# Mutations in a minibinder against a bacterial nucleotidyltransferase domain

The target was a bacterial polymerase beta nucleotidyltransferase domain-containing protein.

Target sequence: MRDVISRIPPRYRRDIKRAIKILKEEGCTEIFLFGSLVEGDIREDSDIDLAIRGCPPDKYFHILGKLLLELDHSVDLVNLDREDAFAKHLEREGSLVYVS

Starting binder sequence: ENGEKRELEMTEKKLLLKLLKDFRQFLKENVKSEEMDKLLAEAQEVIDEVDADINPDSKEKIMNIMAKLLMGLIEWKKQQ

Backbone model:
């Protein structure tokens, strides 16, 4: 975990810290990174791909909106508690990196 | 089995309506633009229409307005 985060460019790390703060304030209990930031294929326009658990289920778009307003990079937010096909795929075959 | 599917769809609709109400309130408090005000009024019309029906198939309407609100936020952010 620590080694993956240290390889992420500082500009993304600042946004990750902001995202963690926002998500914890909104009640999320677990936060993960996935996608290009943890797989090492980071482009200038890479999204911050976040997966979450424990957040109030009726506030997903509120939380996404707050992230979009506060962060400098584009955000993709997956709620693992919904257990839809993509969430299950991500848990089964994705590289989820626990960050908080 | 058909009753179980209907119950799951009703639960999903209730969650989607709560998501729409919460997102609308969030946008109203955080985004100041005439374009967003028009979208928020449209969202309120969808909310009122769904609340008025006993068993509506309104998931598509909720999802459509959610998409419009999200695109409106993204477009507003680009202009800041």

All structures and effects on binding described here came from a predictive model, and none was measured in a laboratory.

## Step 1: Glu1 to Ser and Glu4 to Phe

Mutating the binder's Glu1 to Ser and Glu4 to Phe was predicted to boost binding greatly. The starting design could not be placed reliably on the target. Now Ser1 rested against target Phe86, while Phe4, in the first helix, lay against target Phe61 and Leu64 and hydrogen-bonded through its backbone to target Tyr60. An aromatic ring probably suited this hydrophobic patch better than a carboxylate, although neither mutation was tested alone. Both were carried forward.

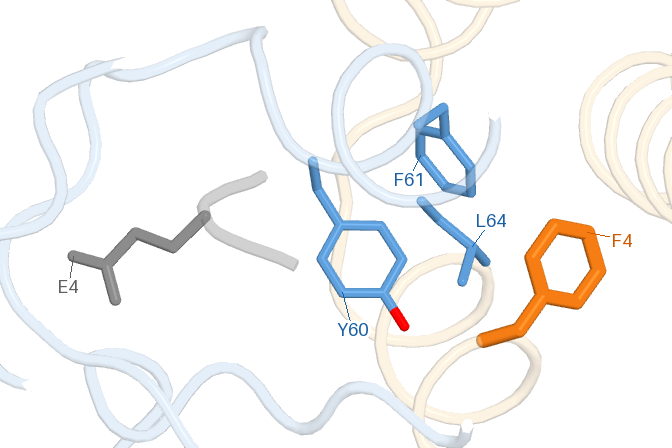
Glu4 to Phe beside target Tyr60, Phe61 and Leu64, with the old binder laid onto the new pose (old side chain gray, new one orange, target residues blue). In every panel, a dashed line is a polar contact in that particular model; some don't hold up in repeat predictions, and the text doesn't count them.

## Step 2: Ser1 to Tyr and Gly3 to Tyr

A variant with Ser1 to Tyr and Gly3 to Tyr scored below the best design so far and was dropped. Gly3 had made backbone hydrogen bonds to target Tyr60 and Asp76; Tyr3 exchanged them for packing against target Phe34, Asp76, Val78 and Phe86. Tyr1 left target Phe86 and only grazed Asp76. Binder Phe4 and Arg6 also lost hydrogen bonds, suggesting that the added aromatic surface did not make up for the disturbed polar contacts.

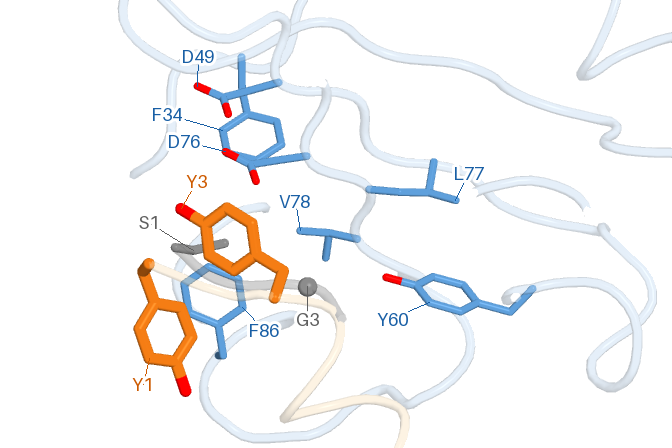
Gly3 to Tyr and Ser1 to Tyr, with target Phe34, Tyr60, Asp76, Val78 and Phe86.

## Step 3: Phe26 to Glu

Phe26 to Glu, in the binder's second helix, was computed to be highly unfavorable. The ring had lain along a target helix, touching His62, Gly65, Lys66 and Leu69, and without it no dependable binding arrangement emerged. Target Gly65 probably leaves a hollow that a large nonpolar group can cover, whereas glutamate would pay to shed water there.

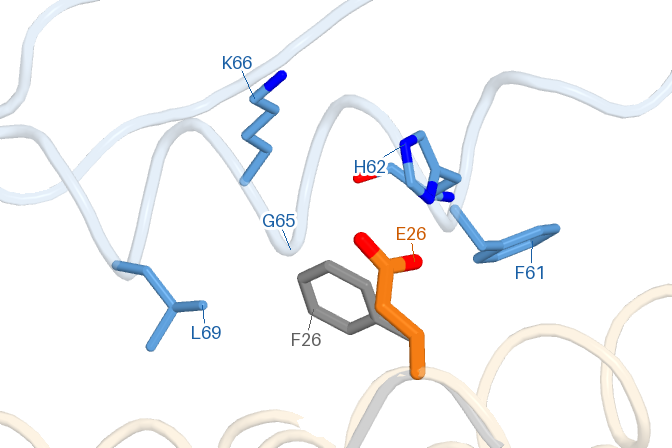
Phe26 to Glu, laid onto the earlier pose beside target His62, Gly65, Lys66 and Leu69.

## Step 4: Leu8 to Trp and Leu15 to Arg

Together, Leu8 to Trp and Leu15 to Arg were predicted to diminish binding sharply. Leu8 had sat against target Phe61 and Leu15 had brushed target Asp58, but the variant's position on the target was uncertain. Tryptophan may have been too bulky beside that aromatic ring. The arginine could also have contributed, despite a charge that might seem to suit the nearby aspartate.

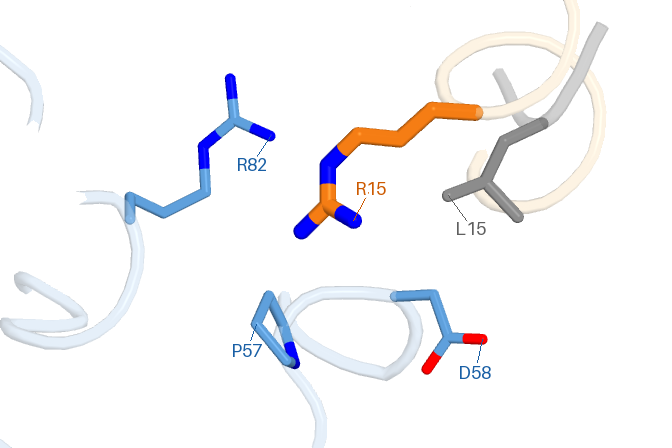
Leu15 to Arg, with target Pro57, Asp58 and Arg82.

## Step 5: Asn2 to Asp and Glu7 to Tyr

With Asn2 to Asp and Glu7 to Tyr, the binder scored far below the best design so far. Asp2 gained a backbone hydrogen bond to target Asp76. Tyr7 kept the packing on target Tyr60 and Phe61 and hydrogen-bonded to the backbone of target Pro57, but could not reproduce Glu7's salt bridge with target Arg82. Losing that charge pair may have outweighed the gains, especially as Phe4 left target Leu64 and Arg6 lost its bond to target Asn79.

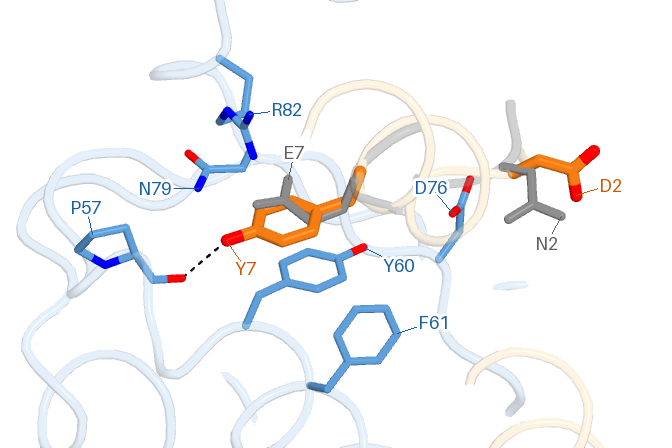
Glu7 to Tyr and Asn2 to Asp, with target Pro57, Tyr60, Phe61, Asp76 and Arg82.

## Step 6: Arg6 to Glu

The charge reversal Arg6 to Glu was computed to be strongly unfavorable. From the binder's first helix, Arg6 had formed a salt bridge with target Asp84, hydrogen-bonded to the target backbone at Asn79 and Arg82, and leaned on target Arg82 and Phe86. Glutamate cannot donate those hydrogen bonds and would probably repel the aspartate, which could explain why no convincing complex was obtained.

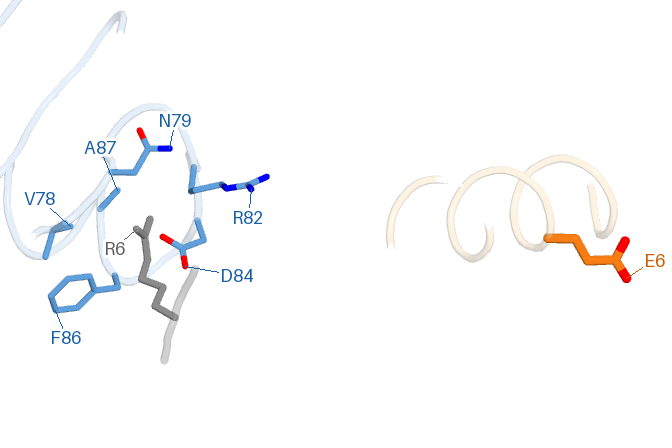
Arg6 to Glu, laid onto the earlier pose beside target Asn79, Arg82, Asp84 and Phe86.

## Step 7: Arg6 to Asn

Arg6 to Asn was also predicted to diminish binding severely, again leaving the binder without a reliable placement. Because asparagine is neutral, repulsion alone could not account for both results at this position. More likely the target loop called for arginine's reach, positive charge and multiple hydrogen-bond donors, a combination that neither replacement offered.

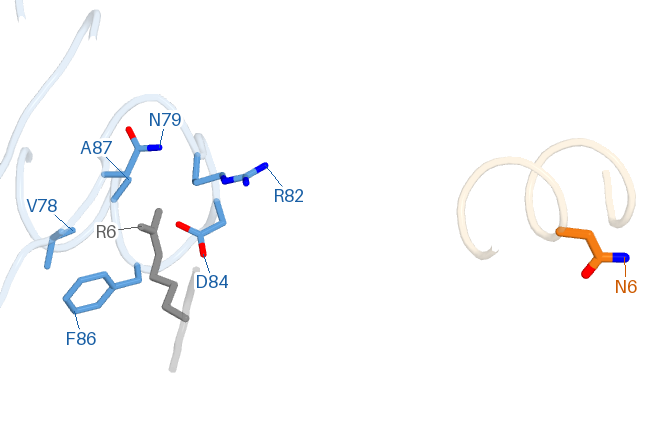
Arg6 to Asn, laid onto the earlier pose near target Asn79, Arg82 and Asp84.

## Step 8: Leu70 to Val

Leu70 to Val, in the binder's fourth helix, scored above the best design so far and was carried forward. Leucine had touched target Leu64 and Leu68, whereas valine met target Phe61 and Leu64. Binder Lys77 gained a hydrogen bond to the backbone of target Leu68, although Ser1 parted from target Phe86 and Leu16 from target Phe61. The shorter, still hydrophobic side chain may have let the helix settle more comfortably.

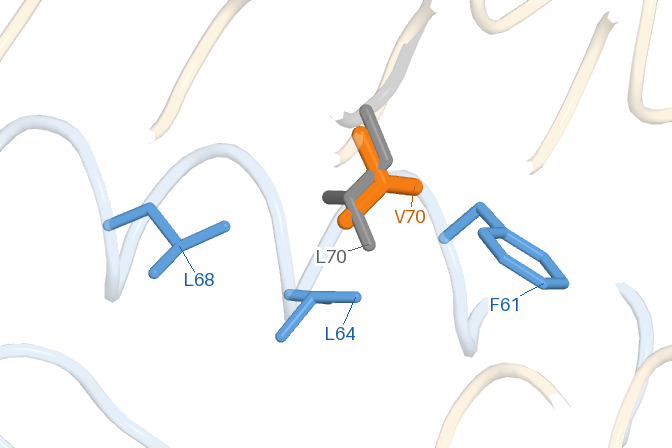
Leu70 to Val, with target Phe61, Leu64 and Leu68.

## Step 9: Phe4 to Arg and Ile74 to Val

Combining Phe4 to Arg with Ile74 to Val was computed to be very unfavorable, and the resulting complex was poorly defined. Phe4 had covered target Leu64, and Ile74 had covered target Leu68. One mutation brought charge to this nonpolar surface and the other removed a methyl group from beside it, so either or both could have been responsible.

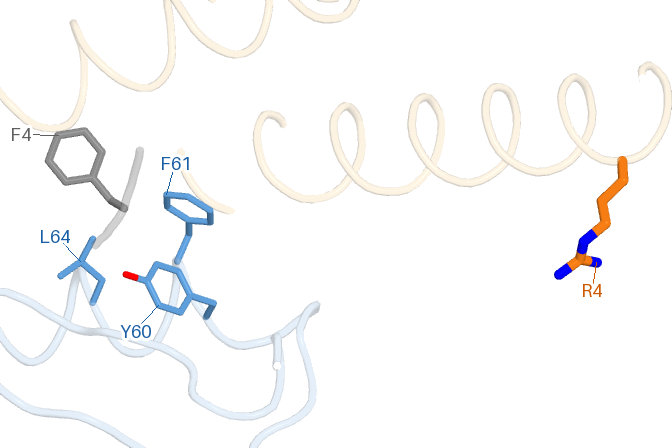
Phe4 to Arg, laid onto the earlier pose beside target Tyr60, Phe61 and Leu64.

## Step 10: Phe4 to Ala and Arg6 to Glu

The pair Phe4 to Ala and Arg6 to Glu scored far below the best design so far, with no trustworthy docked structure. It removed both the ring against target Leu64 and the arginine paired with target Asp84. Arg6 to Glu had already been very damaging alone in step 6, so this result revealed little about alanine at position 4.

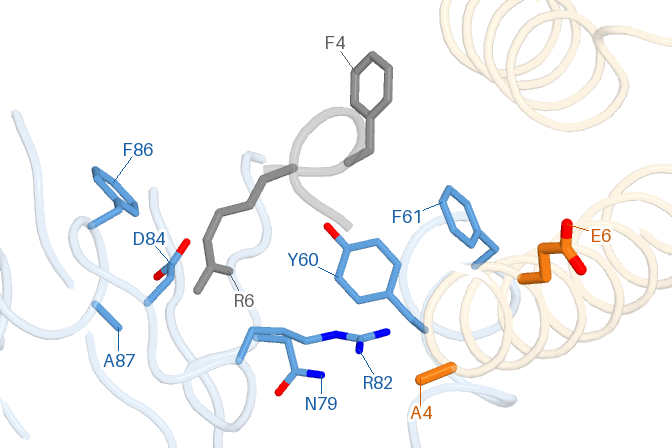
Arg6 to Glu and Phe4 to Ala, laid onto the earlier pose beside target Tyr60, Phe61, Arg82 and Asp84.

## Step 11: Gly3 to Ser

Gly3 to Ser left predicted binding essentially unchanged. Serine kept the backbone hydrogen bond to target Asp76, added a side-chain bond to it and touched target Val78. In exchange, binder positions 3 and 4 lost their bonds to target Tyr60, and Arg6 lost those to the target backbone. Gains and losses apparently balanced, and glycine was retained.

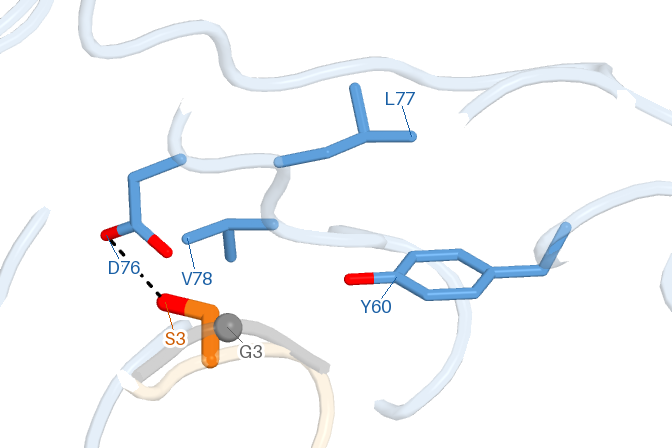
Gly3 to Ser, with target Tyr60, Asp76, Leu77 and Val78.

## Step 12: Ser1 to Gly

At the binder's amino terminus, Ser1 to Gly was computed to be roughly neutral and was not adopted. Serine by now rested on target Asp76, while glycine only skimmed target Asp47 and Asp76. The serine side chain therefore seemed to contribute little.

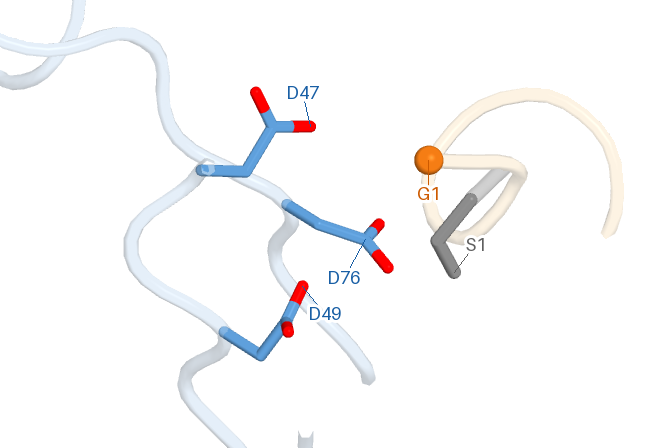
Ser1 to Gly, with target Asp47, Asp49 and Asp76.

## Step 13: Leu19 to Ala

Shortening Leu19 to Ala in the second helix gave a binder that scored about level with the best design so far. Leucine had pressed against target Asp58 and Phe61, which alanine scarcely reached, and Leu15 also lost touch with that aspartate. New contacts may have compensated: Phe4 packed against target Tyr60, and Glu7 hydrogen-bonded to target Asn79. Leucine was kept.

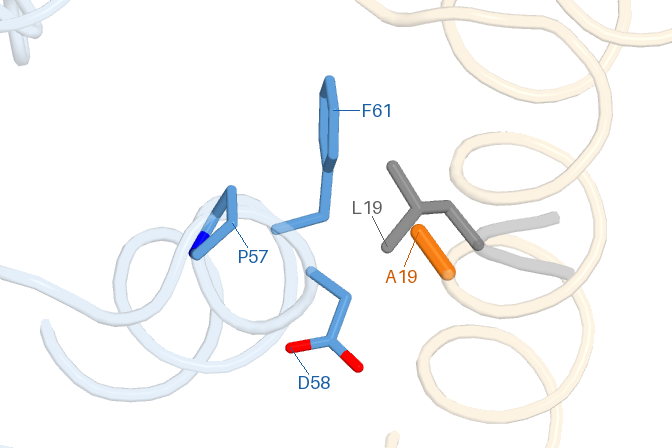
Leu19 to Ala, with target Pro57, Asp58 and Phe61.

## Step 14: Phe23 to Leu and Ile74 to Gln

Introducing Phe23 to Leu with Ile74 to Gln was predicted to diminish binding greatly. Phe23 had contacted target Phe61 and Ile74 had contacted target Leu68, but the variant found no clear position on the target. Losing an aromatic pairing and setting a polar amide beside leucine were both plausible costs, which this step could not separate.

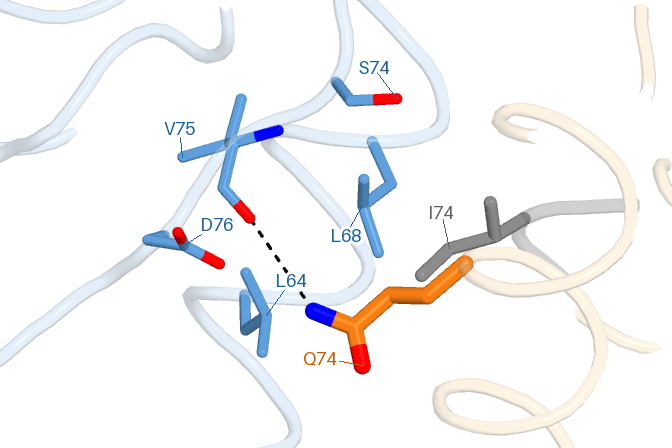
Ile74 to Gln, with target Leu64, Leu68 and Ser74.

## Step 15: Ser1 to Asn and Val70 to Ala

Ser1 to Asn and Val70 to Ala were jointly computed to be highly unfavorable. Asn1 hardly reached target Asp76, and Ala70 gave up valine's packing on target Phe61 and Leu64 without any lasting replacement. Lys77 also lost its bond to target Leu68. Since position 1 had tolerated glycine, an undersized residue at position 70 was the likelier cause, though it was not tested alone.

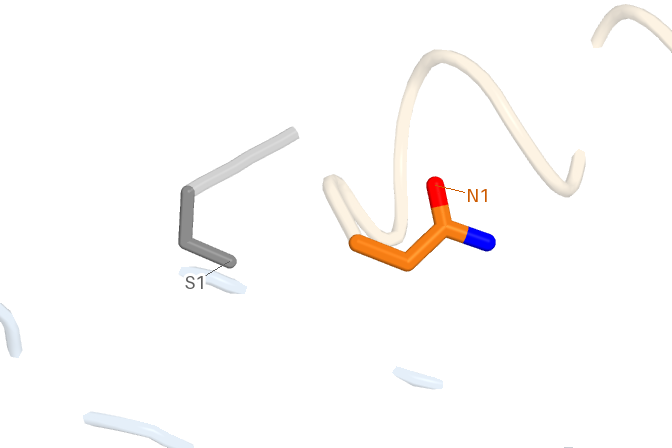
Ser1 to Asn, with the old binder laid onto the new pose and no target residue near enough to draw.

## Step 16: Met66 to Gln

Met66 to Gln, in the fourth helix, scored far below the best design so far. Glutamine touched target Phe61 as methionine had, so that contact alone did not explain the result. However, the binder shifted: Lys18 gained a salt bridge with target Asp58, while Gly3 and Phe4 lost their backbone hydrogen bonds to the target. A polar amide against the ring may have encouraged this rearrangement.

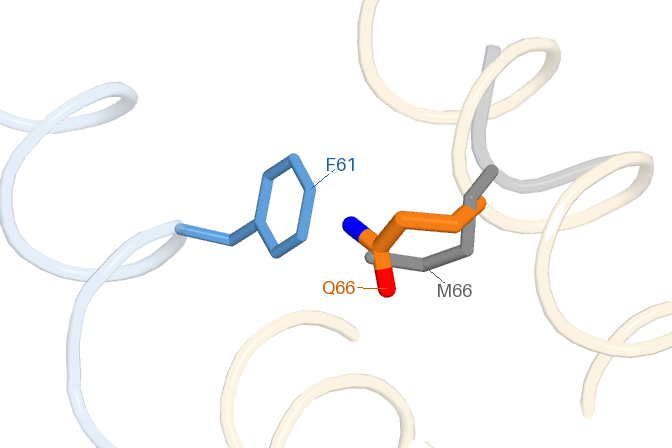
Met66 to Gln, with target Phe61.

## The design with Glu1 to Ser, Glu4 to Phe and Leu70 to Val

The best design overall combined the mutations of steps 1 and 8. It scored far above the start, and its interface was predicted with confidence.

Final binder sequence: SNGFKRELEMTEKKLLLKLLKDFRQFLKENVKSEEMDKLLAEAQEVIDEVDADINPDSKEKIMNIMAKLVMGLIEWKKQQ

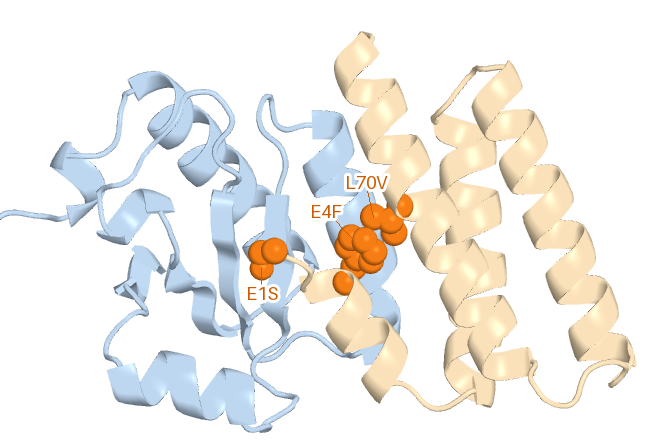
The whole final complex, with the target pale blue, the binder pale orange and side chains that differ from the start as orange spheres.

The predictions favored a nonpolar cover for the target helix bearing Phe61, Leu64, Gly65, Leu68 and Leu69. On the binder, single mutations supported aromatic Phe26, hydrophobic Met66 and compact Val70. Paired mutations gave less direct support to Phe4, Leu8, Phe23 and Ile74, and cautioned against shrinking position 70 to alanine.

They also favored specific polar contacts around that patch, most clearly binder Arg6 reaching target Asp84 and the neighboring backbone. Glu7 opposite target Arg82 probably helped, as did a small residue, glycine or serine, at binder position 3. Binder positions 1 and 19 tolerated smaller side chains. The changes to avoid, by these predictions, were replacing Arg6, putting charged or polar groups on the hydrophobic face and, more tentatively, adding bulky rings at positions 3, 7 or 8.